# Antibody Fv substitutions against a Bacillota cation efflux domain protein

The target was a cation efflux protein cytoplasmic domain-containing protein from Bacillota.

Target sequence: MDPIITDDEEVNRLKKMTEEIVTNIDQRFTIHDFRIVKGETHTNLIFDVVVPAELDVPATKLIHRIEKAIKAEDPNYYPVITVDKNYVSTCINETI

Starting Fv, with heavy (H:) and light (L:) chains each numbered sequentially: VH: EVQLVESGGDLVKPGGSLKLSCAASGFTFSNFAMSWVRQTPDKRLEWVATIWSSGSRIYYPDSVKGRFTISRDNAKNTLYLQMSSLKSEDSAMYYCARVQSYLNDTSAYWGQGTLVTVSA VL: DIVMTQSPSSLTVTAGEKVTMSCTSSQSDNEYSDDDDDLTWYQQKPGQPPKVLIYWADNRYSGVPDRFTGSGSGTDFTLTISSVQAEDLAVYYCQNDHDNIITFGGGTKLELK

Predicted structure:
């Protein structure tokens, strides 16, 4: 229960970076359960993205878009993304 | 209705400076990345700058990097382009565009443009 | 930098004909096993700013007629108009996004005769 504590600043930095990327793609997107797993040569960024259910874009394309944006920050970052759809709309929506 | 209205285009001499503005309305400005794209007299389109919704990230092509500065004031719903060290090849119609980042950075809404002419 | 090459530079066709134009990038945008393409097609009518037609190579933007079809992957992309209408007279541009760098093609001008 100790090794991850030494990386708290790094986890927070990567979480904020990921939040900036995701909200720049669409302000309605949120991330959940963010964590990292460091390997010898790369770092996995593991998280869920919740998107509006009415978004007319396949999840695989959204994952690829987010992956490319994270890779543009550092090619050693390997995102592991689960996309969940939110069927309860928020009260504020932007037009697509 | 989304509206983008550019202003500040003018005739300037080489080496001069000019600041362009783009007034945005009909949408929540702070939710969107914004770009400047120019169209030269030969009708080529050239991307000039992108700024993320929060202003946290800014991107330029090498052709303008160091000479142009994109900025935004989210409280005033306004996008800016500060241009310096202007060259004749900077002569163009300058468009303000709203970027749809989830559509792979497609510029889905454009203004009518403001004309910049750089000549001696 | 990526260079986007469009061909032909101009086309003259009869209303109702099928039109095909191409866009070729100097590099593939699928560096990390991603073969979805960052290609957008725009239409620009005289005196107007460009308007988006197709995003992600083959997805029509809202309100775009289904006679417009995008296809292709990797470095080679095609825009097809299945039955050209008078309102389709325009210049068509492709756009790529690679590592936050945006590049446009030189355009294909469509004329009716």
């Amino acid at each position: 229960m100790d090794p991850i504590i030494t990386d708290d600043e790094e986890v927070n930095r990567l979480k904020k970076m990921t939040e900036e990327i995701v909200t720049n793609i669409d302000q309605r997107f949120t991330i959940h359960d963010f964590r990292i797993v460091k390997g010898e040569t790369h770092t996995n960024l593991i998280f869920d993205v919740v998107v509006p259910a009415e978004l007319d874009v396949p999840a695989t394309k959204l994952i690829h878009r987010i992956e490319k944006a994270i890779k543009a920050e550092d090619p050693n970052y390997y995102p592991v993304i689960t996309v969940d759809k939110n069927y309860v709309s928020t009260c504020i929506n932007e037009t697509i | 209705e989304v509206q983008l209205v550019e202003s500040g285009g003018d005739l300037v001499k080489p080496g001069g400076s000019l600041k362009l503005s783009c007034a945005a309305s009909g949408f929540t400005f702070s939710n969107f990345a914004m770009s400047w794209v120019r169209q030269t007299p030969d009708k080529r389109l050239e991307w000039v700058a992108t700024i993320w919704s929060s202003g946290s990230r800014i991107y330029y092509p090498d052709s303008v990097k160091g000479r142009f500065t994109i900025s935004r004031d989210n409280a005033k719903n306004t996008l800016y382009l500060q241009m310096s060290s202007l060259k004749s090849e900077d002569s163009a119609m300058y468009y303000c565009a709203r970027v749809q980042s989830y559509l792979n950075d497609t510029s889905a809404y454009w203004g009518q443009g403001t004309l910049v002419t750089v000549s001696a | 930098d990526i260079v986007m090459t469009q061909s032909p530079s101009s086309l003259t066709v009869t209303a109702g004909e099928k039109v095909t134009m191409s866009c070729t990038s100097s590099q593939s945008d699928n560096e990390y096993s991603d073969d979805d393409d960052d290609l957008t097609w725009y239409q620009q009518k005289p005196g107007q700013p460009p308007k988006v037609l197709i995003y992600w190579a083959d997805n029509r933007y809202s309100g775009v007629p289904d006679r417009f079809t995008g296809s292709g992957s990797g470095t080679d992309f095609t825009l097809t108009i299945s039955s050209v209408q008078a309102e389709d007279l325009a210049v068509y541009y492709c756009q790529n996004d690679h590592d936050n760098i945006i590049t446009f093609g030189g355009g294909t001008k469509l004329e009716l005769k």

All structures and binding outcomes here were computed, not measured.

## CDR-H3 and the light-chain edge

H:N104→D with L:D34→G left predicted binding unchanged from the starting design, the initial running best. Position H:104, in CDR-H3, lost its faint contact with the target's R65 and K68 (target residues carry no prefix). Neither residue at L:34, in CDR-L1, engaged the target steadily. In a shifted pose, L:D38 gained a salt bridge to R65 while H:Y102 stopped packing against I25.

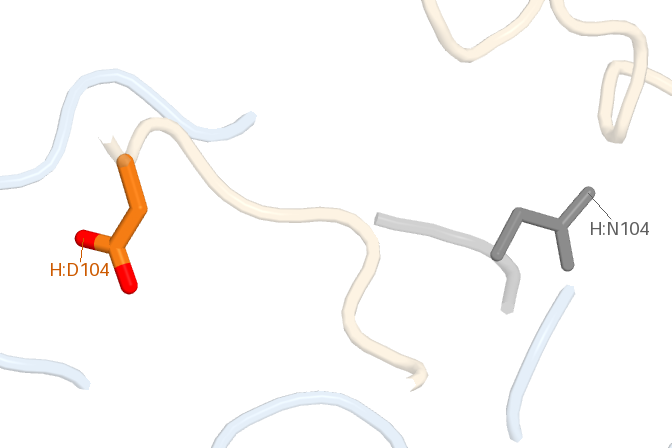
H:N104→D, with the old side chain gray and the new one orange; target residues, blue in close-ups, are too distant to appear. Each close-up shows one of several predicted models, with close polar atoms joined by dashes; the description keeps to bonds found in a majority of the models.

The calculation was indifferent to H:S101→T with L:D58→E. The serine had packed against I25 and hydrogen-bonded to the N24 backbone and, through its own backbone, to R65; threonine only grazed I25–Q27. The longer acid in CDR-L2 lost the K61 salt bridge. As the pose moved, H:L103 settled against L55, possibly compensating.

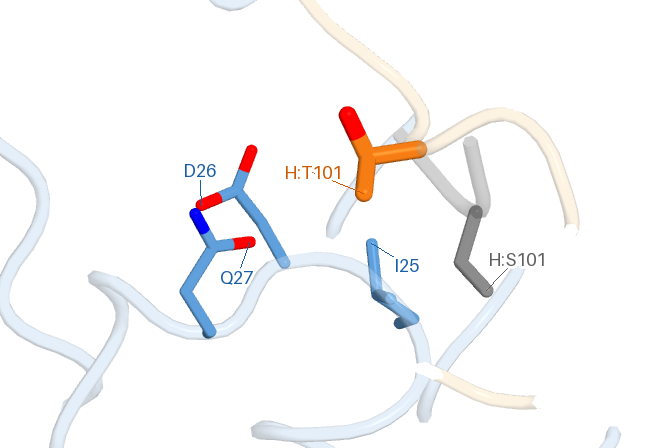
H:S101→T beside target I25, D26 and Q27.

H:Q100→P with H:L103→R also made no appreciable difference to predicted binding. Proline brushed I25, where glutamine had no stable contact, and arginine exchanged leucine's marginal contact with V57 for equally marginal ones with D26 and R28. Elsewhere, gains at Q27, E20 and D26 accompanied the loss of two salt bridges and some I25 packing.

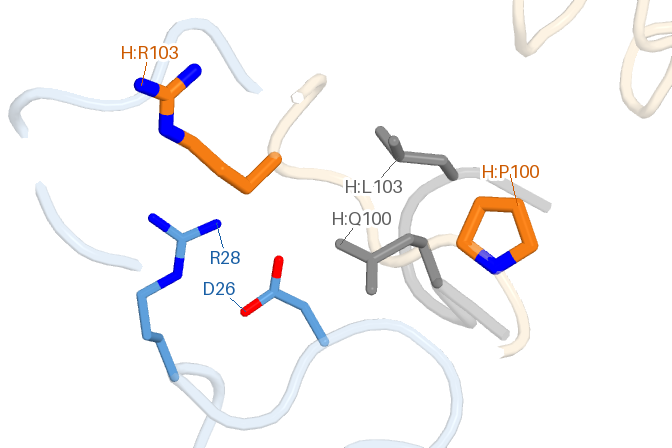
H:L103→R and H:Q100→P with target D26 and R28.

## CDR-H2 and the aromatic contacts

The mutant carrying H:W52→Y and H:S56→R was predicted to bind more weakly. In CDR-H2, the tryptophan had lain against helical residues E20, I21 and N24, while the serine barely reached E20. The mutant could not be placed reliably, so its contacts were unknown, but a smaller ring may have covered this helix less well.

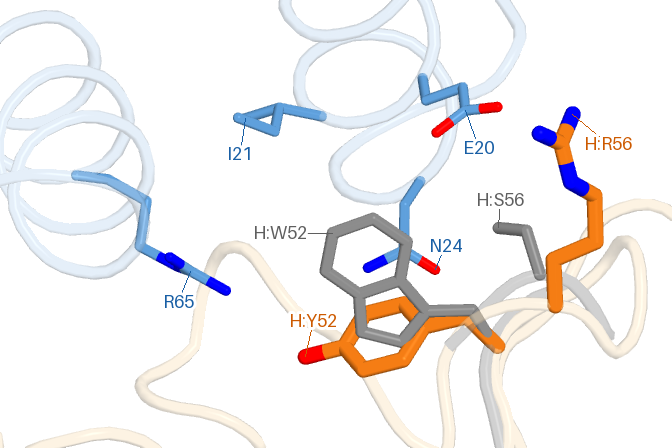
H:W52→Y and H:S56→R overlaid on the earlier pose, near target E20, I21, N24 and R65.

With H:Y102→S and L:D38→R, the modelled interaction got much weaker. The tyrosine had packed against hydrophobic I25, L55 and V57 and shared a backbone hydrogen bond with I25; the aspartate had paired with K68. No dependable pose emerged. Lost hydrophobic bulk and a positive charge facing R65 and K68 were both plausible causes.

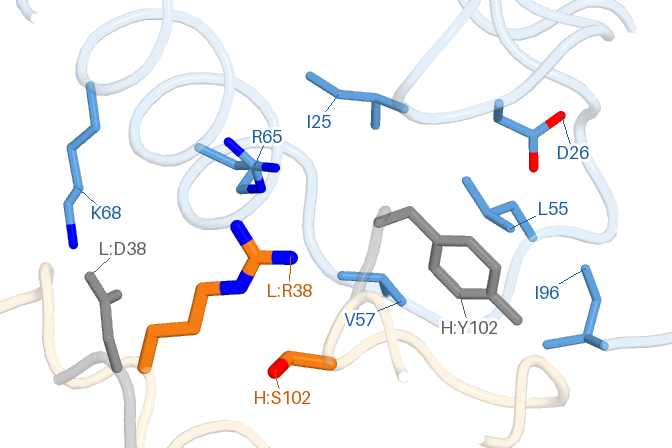
H:Y102→S and L:D38→R overlaid on the earlier pose, with target I25, L55, V57, R65 and K68.

The calculation disfavored H:N31→Y with H:W52→H. The substitutions replaced a CDR-H1 asparagine resting on Q27 and put a smaller, more polar ring in place of the tryptophan. The binding geometry was uncertain, leaving their effects unresolved.

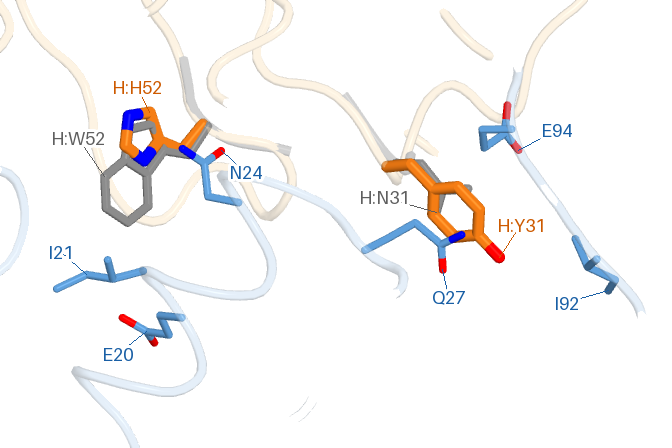
H:W52→H and H:N31→Y overlaid on the earlier pose, near target E20, I21, N24 and Q27.

Pairing H:W52→Y with L:Y32→F reduced predicted binding. The CDR-L1 tyrosine had packed against K71 and lost only its hydroxyl. Although the pose was unreliable, so conservative a partner substitution pointed suspicion toward the missing tryptophan.

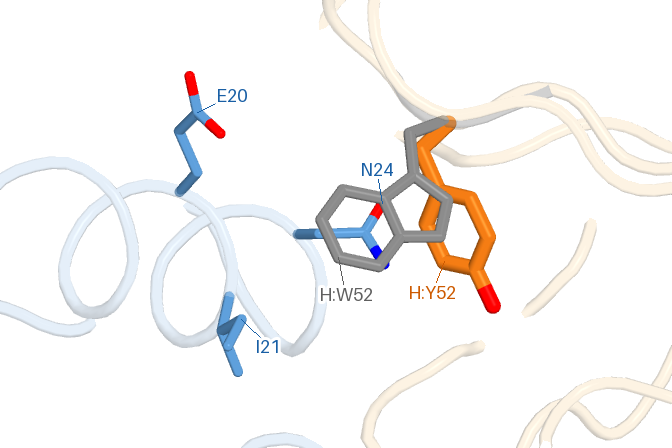
H:W52→Y overlaid on the earlier pose, against target E20, I21 and N24.

## Across the heavy-chain loops

H:N31→G with H:S101→W left the modelled interaction about as strong as the running best's. Glycine barely reached Q27, and tryptophan merely skimmed R65 without the serine's hydrogen bonds. H:L103 gained packing against L55, while H:R57 lost its E20 salt bridge. The serine's contacts appeared dispensable.

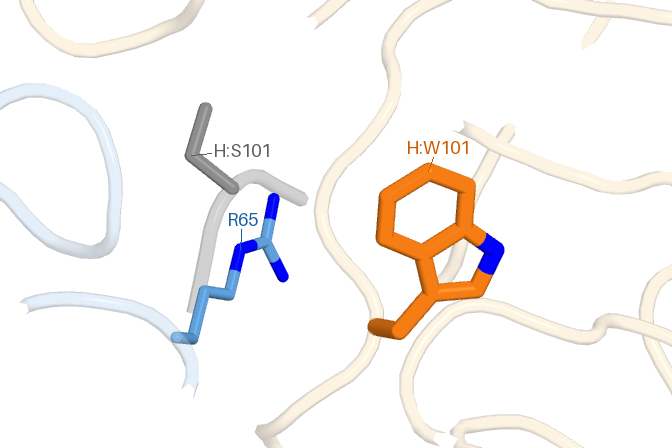
H:S101→W near target R65.

Predicted binding was likewise unchanged by H:S53→T with H:R98→S. A glancing CDR-H2 contact moved from N24 to T23, and position H:98, at the base of CDR-H3, had no lasting contact in either form. New H:S54–E20 and L:D38–R65 interactions brought no evident net benefit.

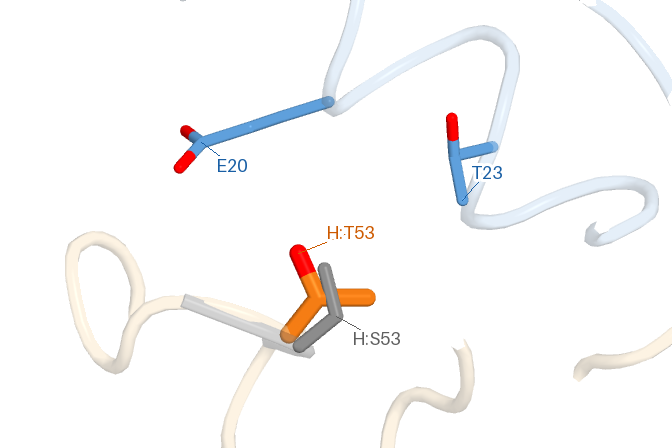
H:S53→T near target E20 and T23.

For H:W52→Y with H:S101→G, the modelled interaction got weaker. No trustworthy pose was obtained. Glycine removed the hydroxyl that had bonded to N24 and may have loosened the loop, but earlier replacements of this serine had been tolerated, again implicating the tryptophan's lost helix packing.

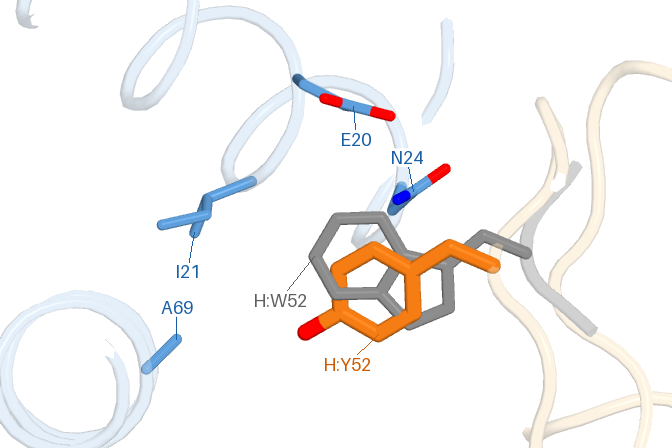
H:W52→Y with target E20, I21, N24 and A69.

H:F32→W with H:Y59→E was strongly disfavored by the calculation. The CDR-H1 phenylalanine had no stable target contact and the CDR-H2 tyrosine only grazed E73, so these contacts did not explain the drop, and the mutant's pose was uncertain. Repulsion from E73 or crowding by the larger ring remained possible.

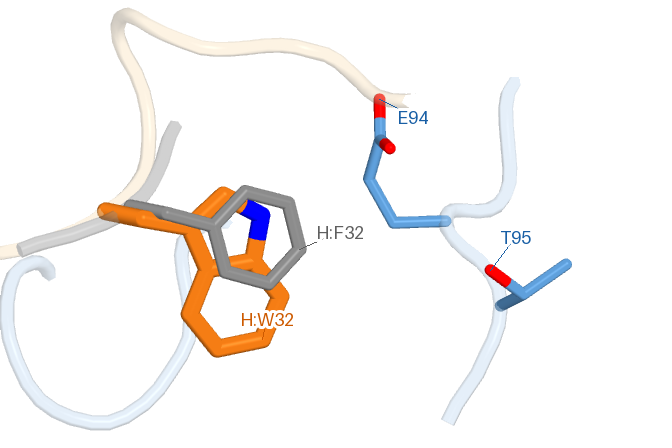
H:F32→W overlaid on the earlier pose, near target E94 and T95.

H:Q100→L with H:S101→H was neither favored nor disfavored. Leucine made a slight new contact with I25, and histidine kept the serine's I25 packing but not its hydrogen bonds. H:L103 also packed against F29, perhaps offsetting that loss.

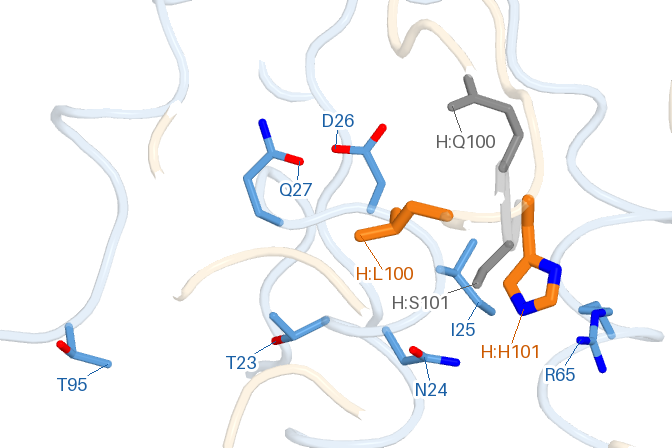
H:S101→H and H:Q100→L beside target T23–Q27 and R65.

Predicted binding improved with H:N31→K and H:N104→D, and this mutant became the running best. Lysine still packed against Q27, while aspartate brushed R28 instead of R65 and K68. The new contacts arose in CDR-L1: L:D34 hydrogen-bonded through its backbone to H64, L:D37 packed against K61, and L:D38 paired with R65. H:N104→D had earlier appeared in a neutral pair, hinting at a role for the lysine, but neither was tested alone.

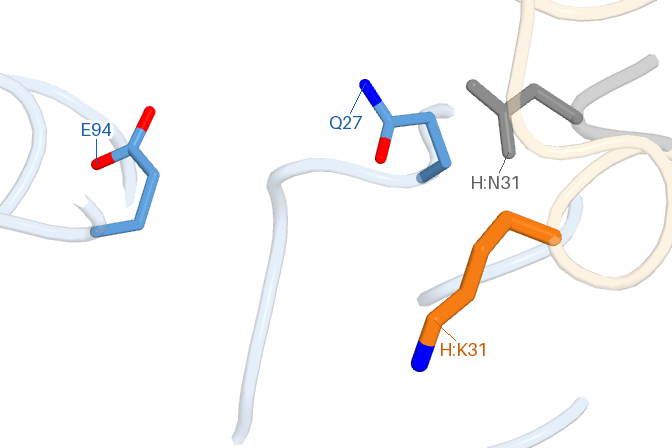
H:N31→K with target Q27 and E94.

## CDR-H3 and its flanking loops

H:Y102→E with H:L103→D was predicted to bind more weakly than the new running best. Tyrosine, which in this comparison only grazed I25 and D26, gave way to a glutamate barely reaching Q27. Aspartate formed a salt bridge to R28 in place of leucine's L55 packing, and the L:D34–H64 bond disappeared. Two carboxylates probably suited the hydrophobic patch poorly, despite the new ion pair.

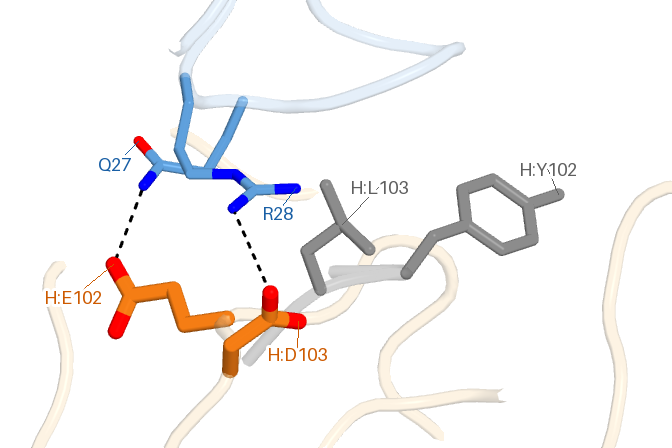
H:Y102→E and H:L103→D near target Q27 and R28.

Predicted binding was greatly reduced by H:W52→H with H:S54→R. The tryptophan had packed against E20, I21 and N24 and hydrogen-bonded to N24, whereas the serine had only approached E20. The mutant had no reliable pose; any attraction between arginine and E20 apparently failed to make up for the changes.

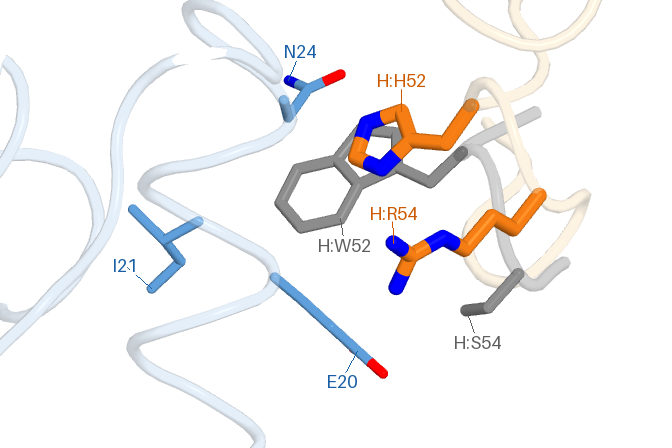
H:W52→H and H:S54→R with target E20, I21 and N24.

The calculation favored H:V99→G with H:S101→E, which became the running best. Neither residue at H:99 engaged the target steadily. Glutamate replaced a serine that now only skimmed D26 and Q27, placing like charge near D26, and the L:D34–H64 and L:D37–K61 contacts were lost. The contacts did not explain the gain, though glycine may have let CDR-H3 adjust.

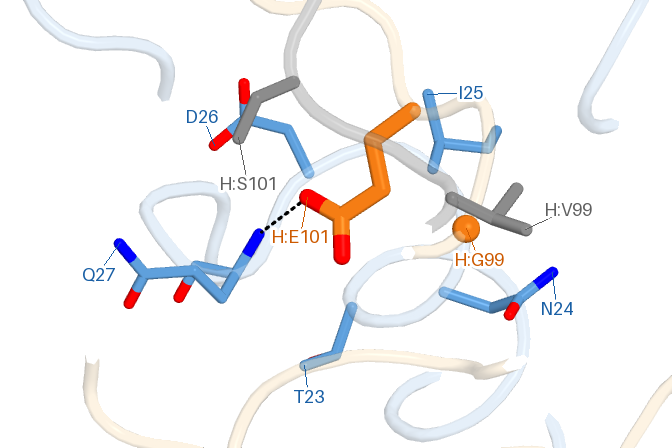
H:S101→E and H:V99→G beside target T23–Q27.

With H:Y102→L and L:D38→Y, the modelled interaction got stronger, and both substitutions were kept. H:Y102 had by then lain against F29, V57 and P58; leucine packed against I25, D26, F29 and L55 and made a backbone hydrogen bond with I25. L:Y38 gave up the aspartate's R65 salt bridge but packed along K61, H64, R65 and K68, hydrogen-bonding to H64 and to the K61 and R65 backbones. The pose shifted, relieving the H:E101–D26 charge conflict and adding CDR-H2 hydrogen bonds to E20. Better fit at either site could have contributed.

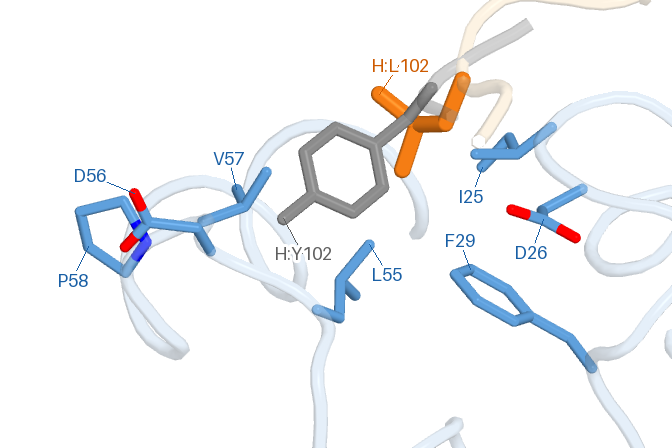
H:Y102→L among target I25, D26, F29 and L55–P58.

## The resulting interface

The best design overall carried H:N31→K, H:V99→G, H:S101→E, H:Y102→L, H:N104→D and L:D38→Y. It was predicted to bind far more tightly than the starting design, with a confidently modelled interface.

Final sequences: VH: EVQLVESGGDLVKPGGSLKLSCAASGFTFSKFAMSWVRQTPDKRLEWVATIWSSGSRIYYPDSVKGRFTISRDNAKNTLYLQMSSLKSEDSAMYYCARGQELLDDTSAYWGQGTLVTVSA VL: DIVMTQSPSSLTVTAGEKVTMSCTSSQSDNEYSDDDDYLTWYQQKPGQPPKVLIYWADNRYSGVPDRFTGSGSGTDFTLTISSVQAEDLAVYYCQNDHDNIITFGGGTKLELK

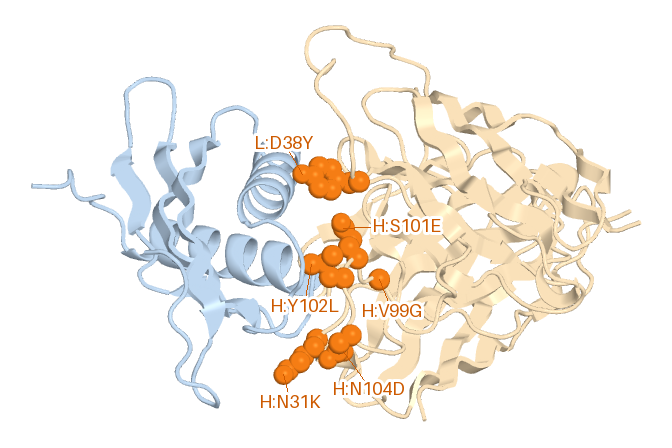
The final complex, with the target pale blue, the binder pale orange and substituted side chains as orange spheres.

## What the target wants from a binder

The predictions favored tryptophan at H:52, against E20 and I21. Every mutant with tyrosine or histidine there fared worse, although each had a second substitution. Around it, serines H:S53, H:S54 and H:S56 hydrogen-bonded to E20, while H:R57 and H:Y59 engaged E73.

At H:102, the calculation favored a hydrophobic side chain, with leucine covering I25, F29 and L55. Neighboring H:101 tolerated varied residues, and its glutamate ultimately paired with R65.

Along the basic K61–K68 helix, the favored arrangement combined aromatic packing from L:Y38 and L:W56 with acids at L:D58 and L:D97, which paired with K61 and R65, respectively.

Judging from paired substitutions, the predictions argued against a smaller ring at H:52, serine or acids in the hydrophobic H:102–103 segment, arginine at L:38, and the combination of H:F32→W with H:Y59→E.